# Designing a nanobody against acylphosphatase

Target, a bacterial acylphosphatase: MTRKAVLARVSGRVQGVGFRYFTLQSAQKLGVTGYVRNLPDGSVEAFIQGEAGSVEACLVALGRGPSFSHVDRVEITEADIAEDHPTFRIR

Starting nanobody (both chains numbered sequentially): QVQLQESGGGSVQAGGSLTLSCAASGYTFNTLIDGWFRQAPGKENEGVAAIAISSGSTTYADSVKGRFTISRDNAKDTVYLRMNSLKPEDTAIYYCASLASPGPSGTYEMYWGQGTQVTVSS

Co-folded model of the target and the binder:
């Protein structure tokens, strides 16, 4: 059972289309923790951590995105587990 | 650079089935996710299904759950979308897409196929 954390920066038509709420619901369903927020440059940043398969499933959901979104690029950085994120939240 | 080619589109009566294929050629350093998207006339592009290359994890749009199945043959670098119980609302140009990186930088770009038409008549 392998835990991992990633920081993802998602670019495209991703703000104003329900992306953060979609991410929250996906994360809750998959049991991952972390946060999602809009960045000033129009991208969305998501920090996701948990069981490695669940983190990957969450990344798959983000790549697809909700209706009305369009993902152009995802930058993924490995990150350390952050114990101060016991849930997933929109920031 | 990777190139994607869809096939398998066409016309079918409501309730029918089609399977789309998307073959990848060319080079990527890593491919993270393959997916299917669609665009109906006058509508926004919509993500339909996606699959993680390494784990096989899948996700689907609510509108197609239980009717569509994405799968991948990793040996052939080919992704499939099996579409059952087709409805007129599924009429669209279907695009395969690949979230892939040309190098080790951790940056993934979305690469798109040219699209294949699916038409579902009443």
């Amino acid at each position: 059972m392998t835990r991992k954390a990633v920081l993802a920066r998602v670019s495209g038509r991703v703000q104003g289309v329900g992306f953060r709420y979609f991410t929250l619901q996906s994360a809750q369903k998959l049991g991952v923790t972390g946060y999602v927020r809009n960045l000033p440059d129009g991208s969305v940043e998501a920090f996701i951590q948990g069981e490695a398969g669940s983190v990957e499933a969450c990344l798959v959901a983000l790549g697809r995105g909700p209706s009305f979104s369009h993902v152009d690029r995802v930058e993924i950085t490995e990150a350390d587990i952050a114990e101060d994120h016991p849930t997933f939240r929109i920031r | 650079q990777v190139q994607l080619q869809e096939s398998g589109g066409g016309s079918v009566q409501a309730g029918g089935s089609l399977t789309l294929s998307c073959a990848a050629s060319g080079y990527t350093f890593n491919t993270l996710i393959d997916g299917w998207f669609r665009q109906a006339p006058g509508k926004e592009n919509e993500g339909v299904a996606a699959i993680a290359i390494s784990s096989g994890s899948t996700t689907y749009a609510d509108s197609v759950k239980g009717r569509f199945t994405i799968s991948r043959d990793n040996a052939k670098d080919t992704v499939y979308l099996r579409m059952n119980s087709l409805k007129p609302e599924d009429t669209a140009i279907y695009y395969c897409a690949s979230l892939a990186s040309p190098g080790p930088s951790g940056t993934y770009e979305m690469y798109w196929g040219q699209g294949t038409q699916v038409t579902v008549s009443s």

All structures and binding effects described here come from computational prediction, not from experiment.

## Round 1: p.Ser57Gly

Binder Ser57, in CDR2, only grazes target Gly53. With glycine, the prediction is essentially unchanged, and the starting design remains the reference. Gly57 makes no lasting contact, so the serine side chain probably contributes little.

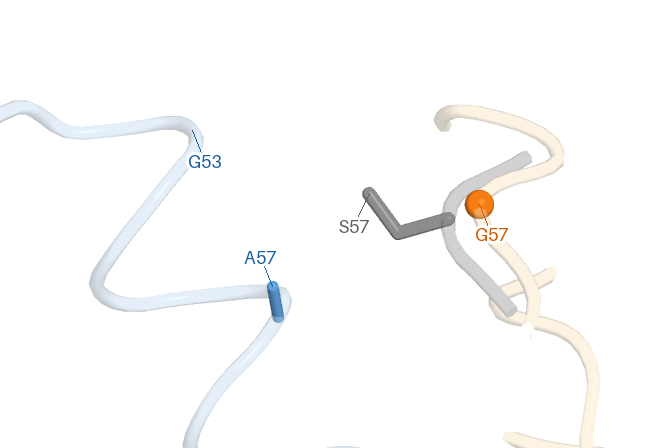
The p.Ser57Gly mutation with target Gly53 and Ala57; close-ups show old side chains in gray, new ones in orange and target residues in blue. These views use one predicted model apiece and draw its polar contacts as dashes; the text goes by what most predictions agree on, which may be fewer bonds.

## Round 2: p.Ser57Ala

The same serine, beside target Gly53, becomes alanine. This variant comes out ahead in the prediction and becomes the reference. Ala57 brushes target Val60, and a methyl group may suit this nonpolar patch of helix better than a hydroxyl does.

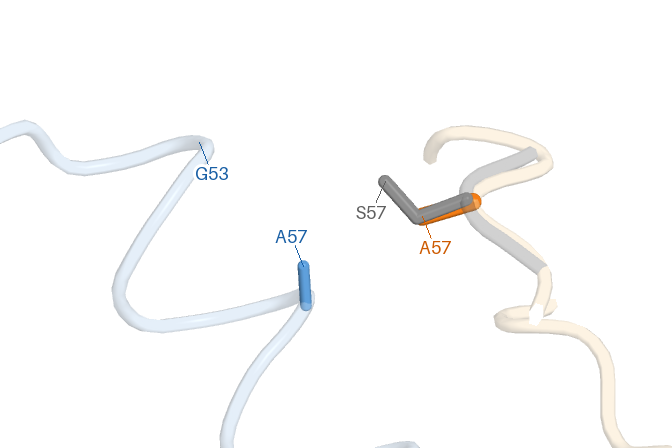
The p.Ser57Ala mutation with target Gly53 and Ala57.

## Round 3: p.Ala57Leu/p.Thr59Tyr

In CDR2, Ala57 brushes target Val60, while Thr59 rests against Val60 and Arg64 and hydrogen-bonds to the latter. The modelled interaction gets much weaker. Leu57 only skims target Gly53 and Ala57, and Tyr59 lies against Arg64 without the hydrogen bond. Binder Gly47 also loses its backbone bond to Arg64. The larger residues may fit poorly against the helix.

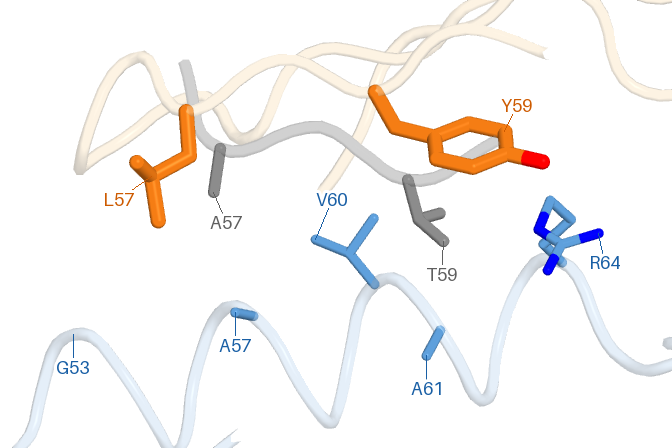
The p.Ala57Leu/p.Thr59Tyr mutations with target Gly53, Ala57, Val60, Ala61 and Arg64.

## Round 4: p.Thr59Lys/p.Tyr108Phe

Binder Thr59 holds target Val60 and Arg64. Tyr108, in CDR3, pairs its backbone with target Val74 and leans on Ile76. The calculation strongly disfavors the pair and finds no reliable binding mode. Lysine would bring positive charge near Arg64, a plausible cause that this round cannot isolate.

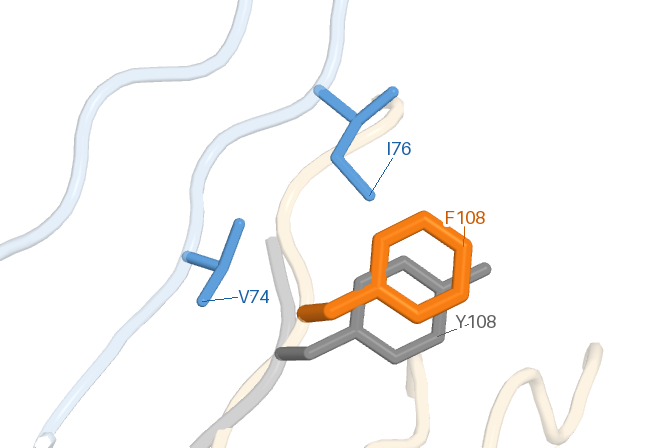
The p.Tyr108Phe mutation with target Val74 and Ile76.

## Round 5: p.Ser55Val

Ser55, in CDR2, hydrogen-bonds to target Glu56. The valine variant is expected to be a weaker binder. Val55 still touches Glu56, but a nonpolar side chain is probably a poor neighbor for a carboxylate.

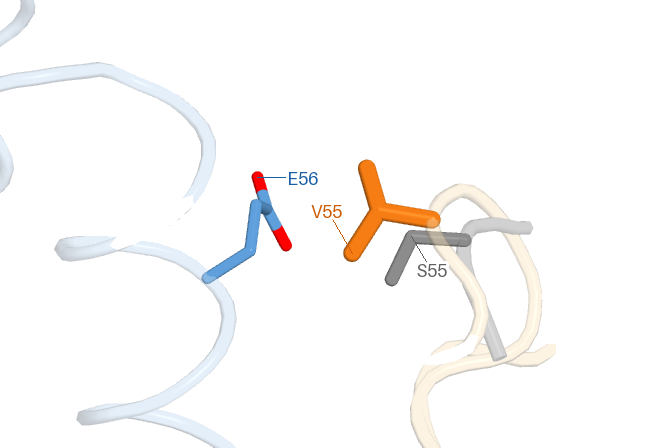
The p.Ser55Val mutation with target Glu56.

## Round 6: p.Thr59Ile/p.Tyr108Arg

The mutations replace binder Thr59, which contacts target Val60 and Arg64, and Tyr108, which contacts Val74 and Ile76. The variant falls far behind in the prediction, with no dependable placement on the target. Isoleucine lacks threonine's hydroxyl, and arginine puts charge beside nonpolar Ile76. Either could be responsible.

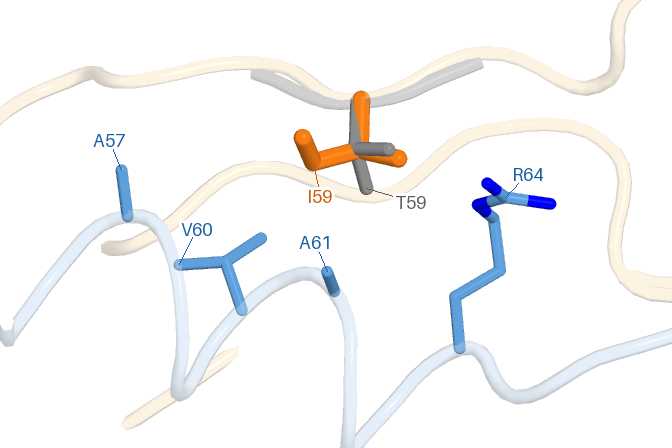
The p.Thr59Ile mutation, overlaid on the earlier pose, with target Ala57, Val60, Ala61 and Arg64.

## Round 7: p.Leu32Phe/p.Ala50Trp

Leu32 in CDR1 lightly touches target Ile76, and Ala50 in CDR2 just reaches Val60 and Arg64. The calculation disfavors this combination. Phe32 meets target Leu59 and Trp50 presses on Arg64, but binder Phe37 and Gly47 lose Arg64, and Thr59 loses Val60. The bulky indole may be displacing its neighbors.

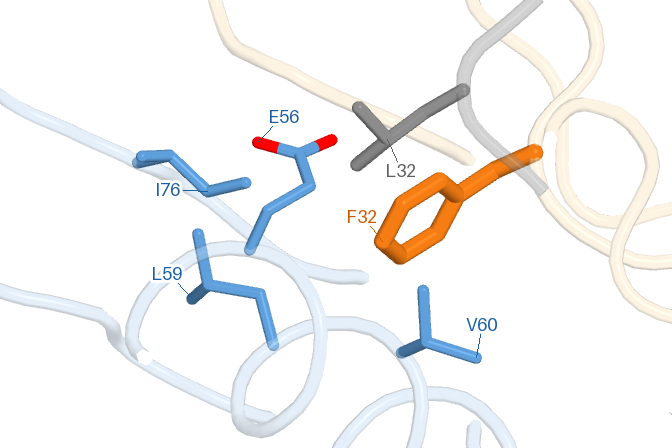
The p.Leu32Phe mutation with target Glu56, Leu59, Val60 and Ile76.

## Round 8: p.Thr59Ile/p.Glu109Gly

Binder Thr59 contacts target Val60 and Arg64, and Glu109 in CDR3 lies against Arg73. A much weaker binder is expected, and the model cannot settle on a complex. The threonine hydroxyl is gone again, while glycine removes a contact and may loosen CDR3.

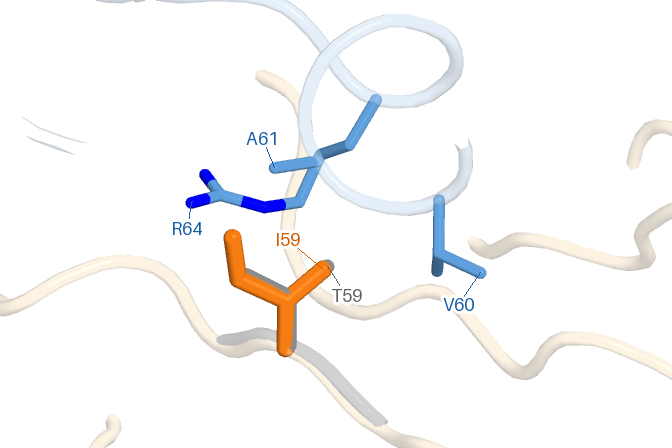
The p.Thr59Ile mutation, overlaid on the earlier pose, with target Val60, Ala61 and Arg64.

## Round 9: p.Gly106Leu/p.Met110Ile

Both CDR3 residues form backbone hydrogen bonds with a target strand, Gly106 to Ile76 and Met110 to Asp72. Met110 also rests on Val71 and Asp72. The modelled interaction weakens sharply, leaving no trustworthy pose. These branched, nonpolar side chains may hinder the backbone pairing, though no contacts are available to confirm it.

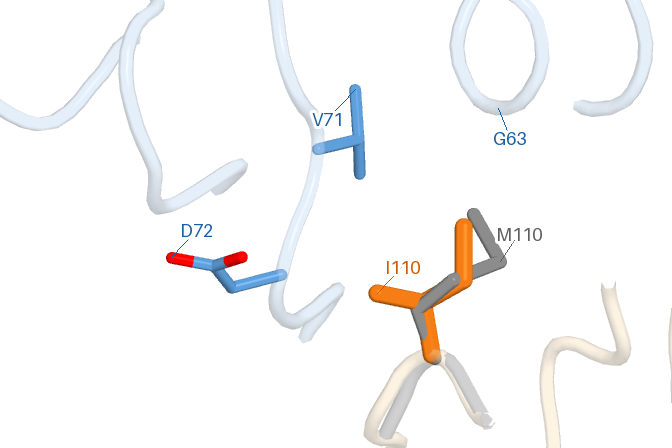
The p.Met110Ile mutation, overlaid on the earlier pose, with target Gly63, Val71 and Asp72.

## Round 10: p.Ser54Arg/p.Glu109Gln

Ser54 in CDR2 hydrogen-bonds to target Glu56, and binder Glu109 lies against Arg73. The pair comes out far behind in the prediction. Arg54 hardly reaches Glu56 despite the opposite charge, and binder Gly47 loses its bond to Arg64. Gln109 stays on Arg73, but neutralizing it may sacrifice electrostatic attraction.

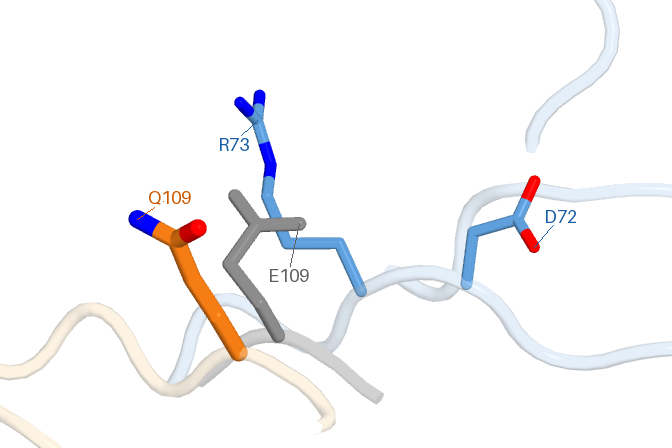
The p.Glu109Gln mutation with target Asp72 and Arg73.

## Round 11: p.Ile33Tyr/p.Tyr108Thr

Ile33 in CDR1 sits against target Val60, and binder Tyr108 contacts Val74 and Ile76. The calculation heavily disfavors the variant and gives no credible docking arrangement. Tyrosine might crowd the helix, or threonine might be too short to cover Ile76.

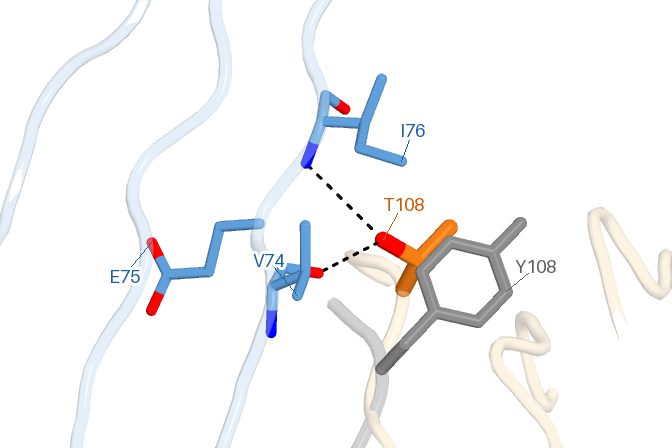
The p.Tyr108Thr mutation with target Val74, Glu75 and Ile76.

## Round 12: p.Ser55Asn/p.Tyr108Phe

Binder Ser55 hydrogen-bonds to target Glu56, while Tyr108 engages Val74 and Ile76. Predicted binding stays about level, and the reference is kept. Phe108 preserves both contacts, so the tyrosine hydroxyl seems dispensable, which points to Lys59 as the problem in round 4. Asn55 only skims target Gly53 and Glu56, suggesting that polarity here matters more than the particular hydrogen bond.

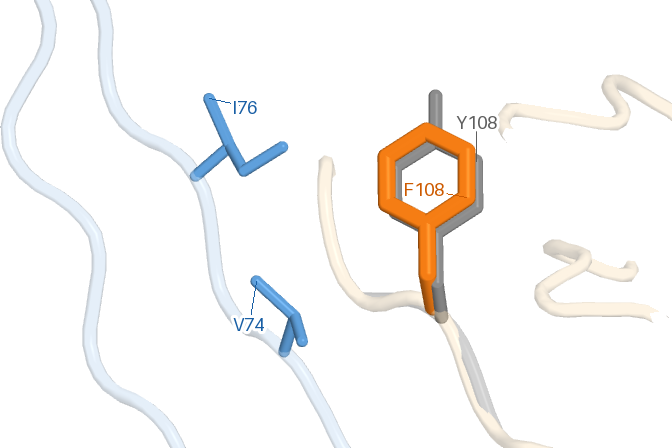
The p.Tyr108Phe mutation with target Val74 and Ile76.

## Round 13: p.Gly106Asn/p.Met110Arg

Binder Gly106 pairs with the backbone of target Ile76, and Met110 pairs with Asp72 while touching Val71. The modelled interaction gets stronger, and this variant becomes the reference.

Both backbone pairings survive. Asn106 adds packing on Ile76 and hydrogen bonds to its backbone and to target Thr77. Arg110 rests on Asp72 and bonds to the backbones of target Gly63 and Val71. Binder Leu32 settles onto Ile76, although Gly47 loses Arg64 and Thr107 loses Glu75. Unlike the residues of round 9, these side chains can satisfy exposed backbone groups, which may explain their joint benefit.

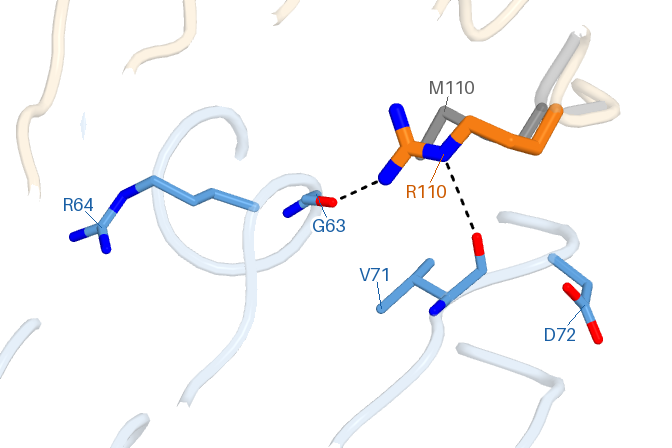
The p.Met110Arg mutation with target Gly63, Arg64, Val71 and Asp72.

## Round 14: p.Ala50Gln/p.Glu109Gln

Binder Ala50 just reaches target Val60 and Arg64, and Glu109 lies against Arg73. This variant is expected to bind much more weakly. The nanobody shifts, with Gln50 only grazing Arg64 and Gln109 only grazing Asp72 and Arg73. Binder Leu32 moves from target Ile76 to Val60, and Glu44 leaves Phe68. Added bulk at position 50, lost charge at 109, or both could drive the movement.

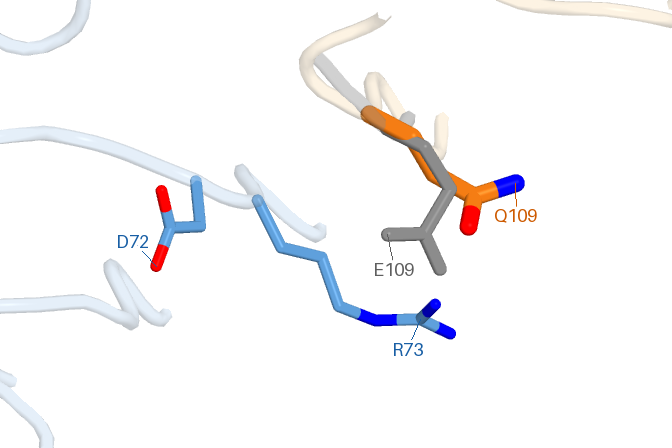
The p.Glu109Gln mutation with target Asp72 and Arg73.

## Round 15: p.Ser101Arg

Ser101 in CDR3 has no persistent target contact. Arginine here is disfavored by the calculation. It finds no partner either, and binder Asn106 loses its side-chain bond to the backbone of target Ile76. The effect is probably indirect, perhaps through loop shape.

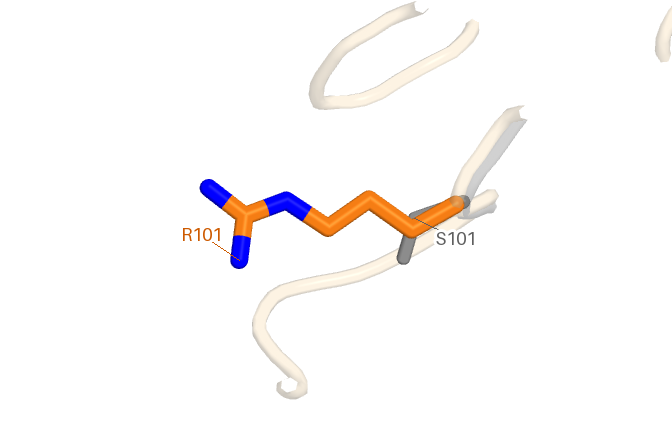
The p.Ser101Arg mutation, with no target residue near enough to draw.

## Round 16: p.Ala50Tyr/p.Glu109Leu

Binder Ala50 sits at the fringe of target Val60 and Arg64, and Glu109 contacts Arg73. The pair comes out behind in the prediction. Tyr50 packs against Arg64 and Leu109 against Arg73, but the nanobody shifts again. Binder Ile33 trades Val60 for Arg64, Leu32 leaves Ile76, and Glu44 leaves Phe68. Together with rounds 7 and 14, this suggests limited room at position 50.

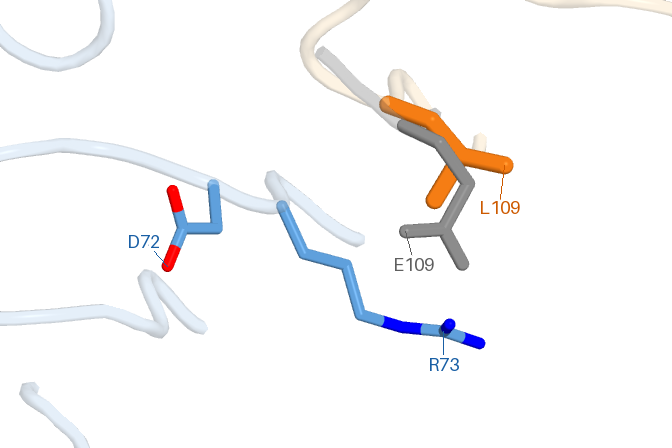
The p.Glu109Leu mutation with target Asp72 and Arg73.

## Round 17: p.Ser54Arg/p.Glu109Gln

This pair returns on the current reference, where binder Ser54 only brushes target Glu56 and Glu109 still contacts Arg73. The modelled interaction gets weaker, though less sharply than in round 10. Arg54 finds no stable partner, and Gln109 remains on Arg73. The variant apparently gives up a favorable charge and gains nothing in return.

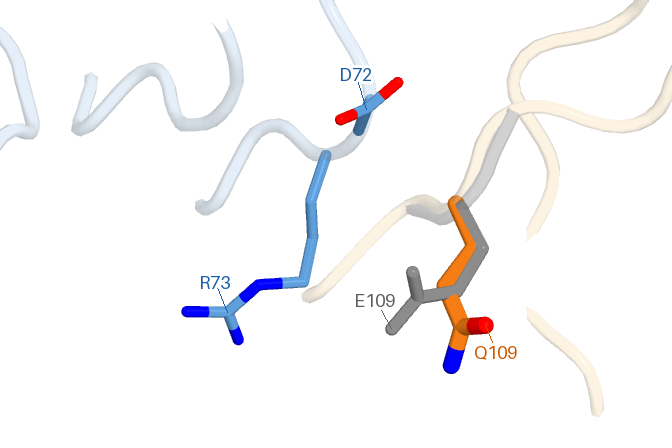
The p.Glu109Gln mutation with target Asp72 and Arg73.

## Round 18: p.Leu32Phe/p.Ile53Thr

Binder Leu32 rests on target Ile76, while Ile53 in CDR2 has no lasting contact. The calculation favors the pair, which becomes the reference. Phe32 spans target Leu59 and Ile76, and binder Ala52 gains contact with Glu56. Thr53 stays clear of the target. The ring bridging helix and strand is the likelier contributor, though it is not tested alone. This also points to Trp50 as the liability in round 7.

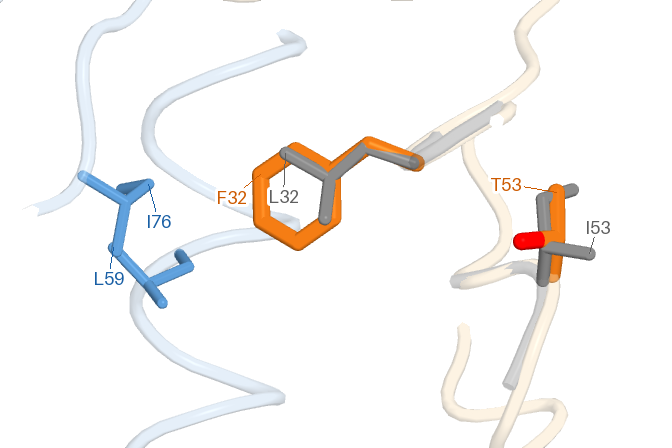
The p.Leu32Phe/p.Ile53Thr mutations with target Leu59 and Ile76.

## The resulting design

The best design carries p.Leu32Phe/p.Ile53Thr/p.Ser57Ala/p.Gly106Asn/p.Met110Arg. It comes out far ahead of the start in the prediction, with a confidently modelled interface.

Its sequence: QVQLQESGGGSVQAGGSLTLSCAASGYTFNTFIDGWFRQAPGKENEGVAAIATSSGATTYADSVKGRFTISRDNAKDTVYLRMNSLKPEDTAIYYCASLASPGPSNTYERYWGQGTQVTVSS

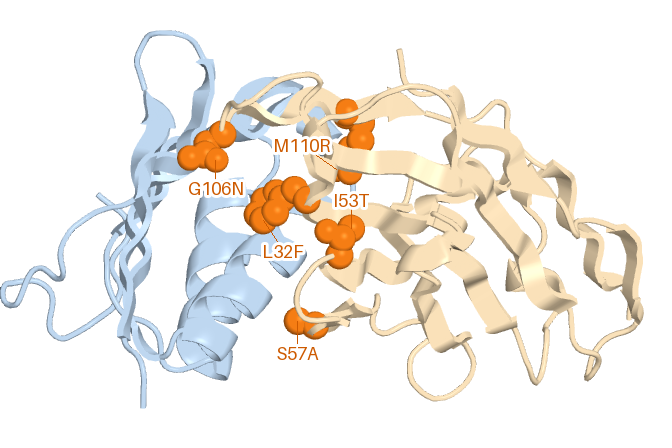
The final complex, with the target in pale blue, the binder in pale orange and the mutated side chains as orange spheres.

## What this target wants from a binder

Along the target strand, the predictions favor CDR3 backbone pairing from binder positions 106, 108 and 110 to Ile76, Val74 and Asp72. They prefer asparagine at 106 together with arginine at 110, an aromatic ring at 108, and glutamate at 109 beside target Arg73.

Along the helix, they favor nonpolar contacts from binder Phe32 to target Leu59 and Ile76, and from Ile33 to Val60. Positions 50 and 57 do best with alanine, and 54 and 55 with small polar residues facing target Glu56. Binder Thr59 both packs and hydrogen-bonds at target Arg64. In the framework, Glu44 forms a salt bridge with target Arg13, and Trp112 rests on His70.

The predictions disfavor valine at 55 and arginine at 101. Every variant that enlarges Ala50 or replaces Ser54, Thr59 or Glu109 also falls behind, although each carries a second mutation, so those preferences are less certain.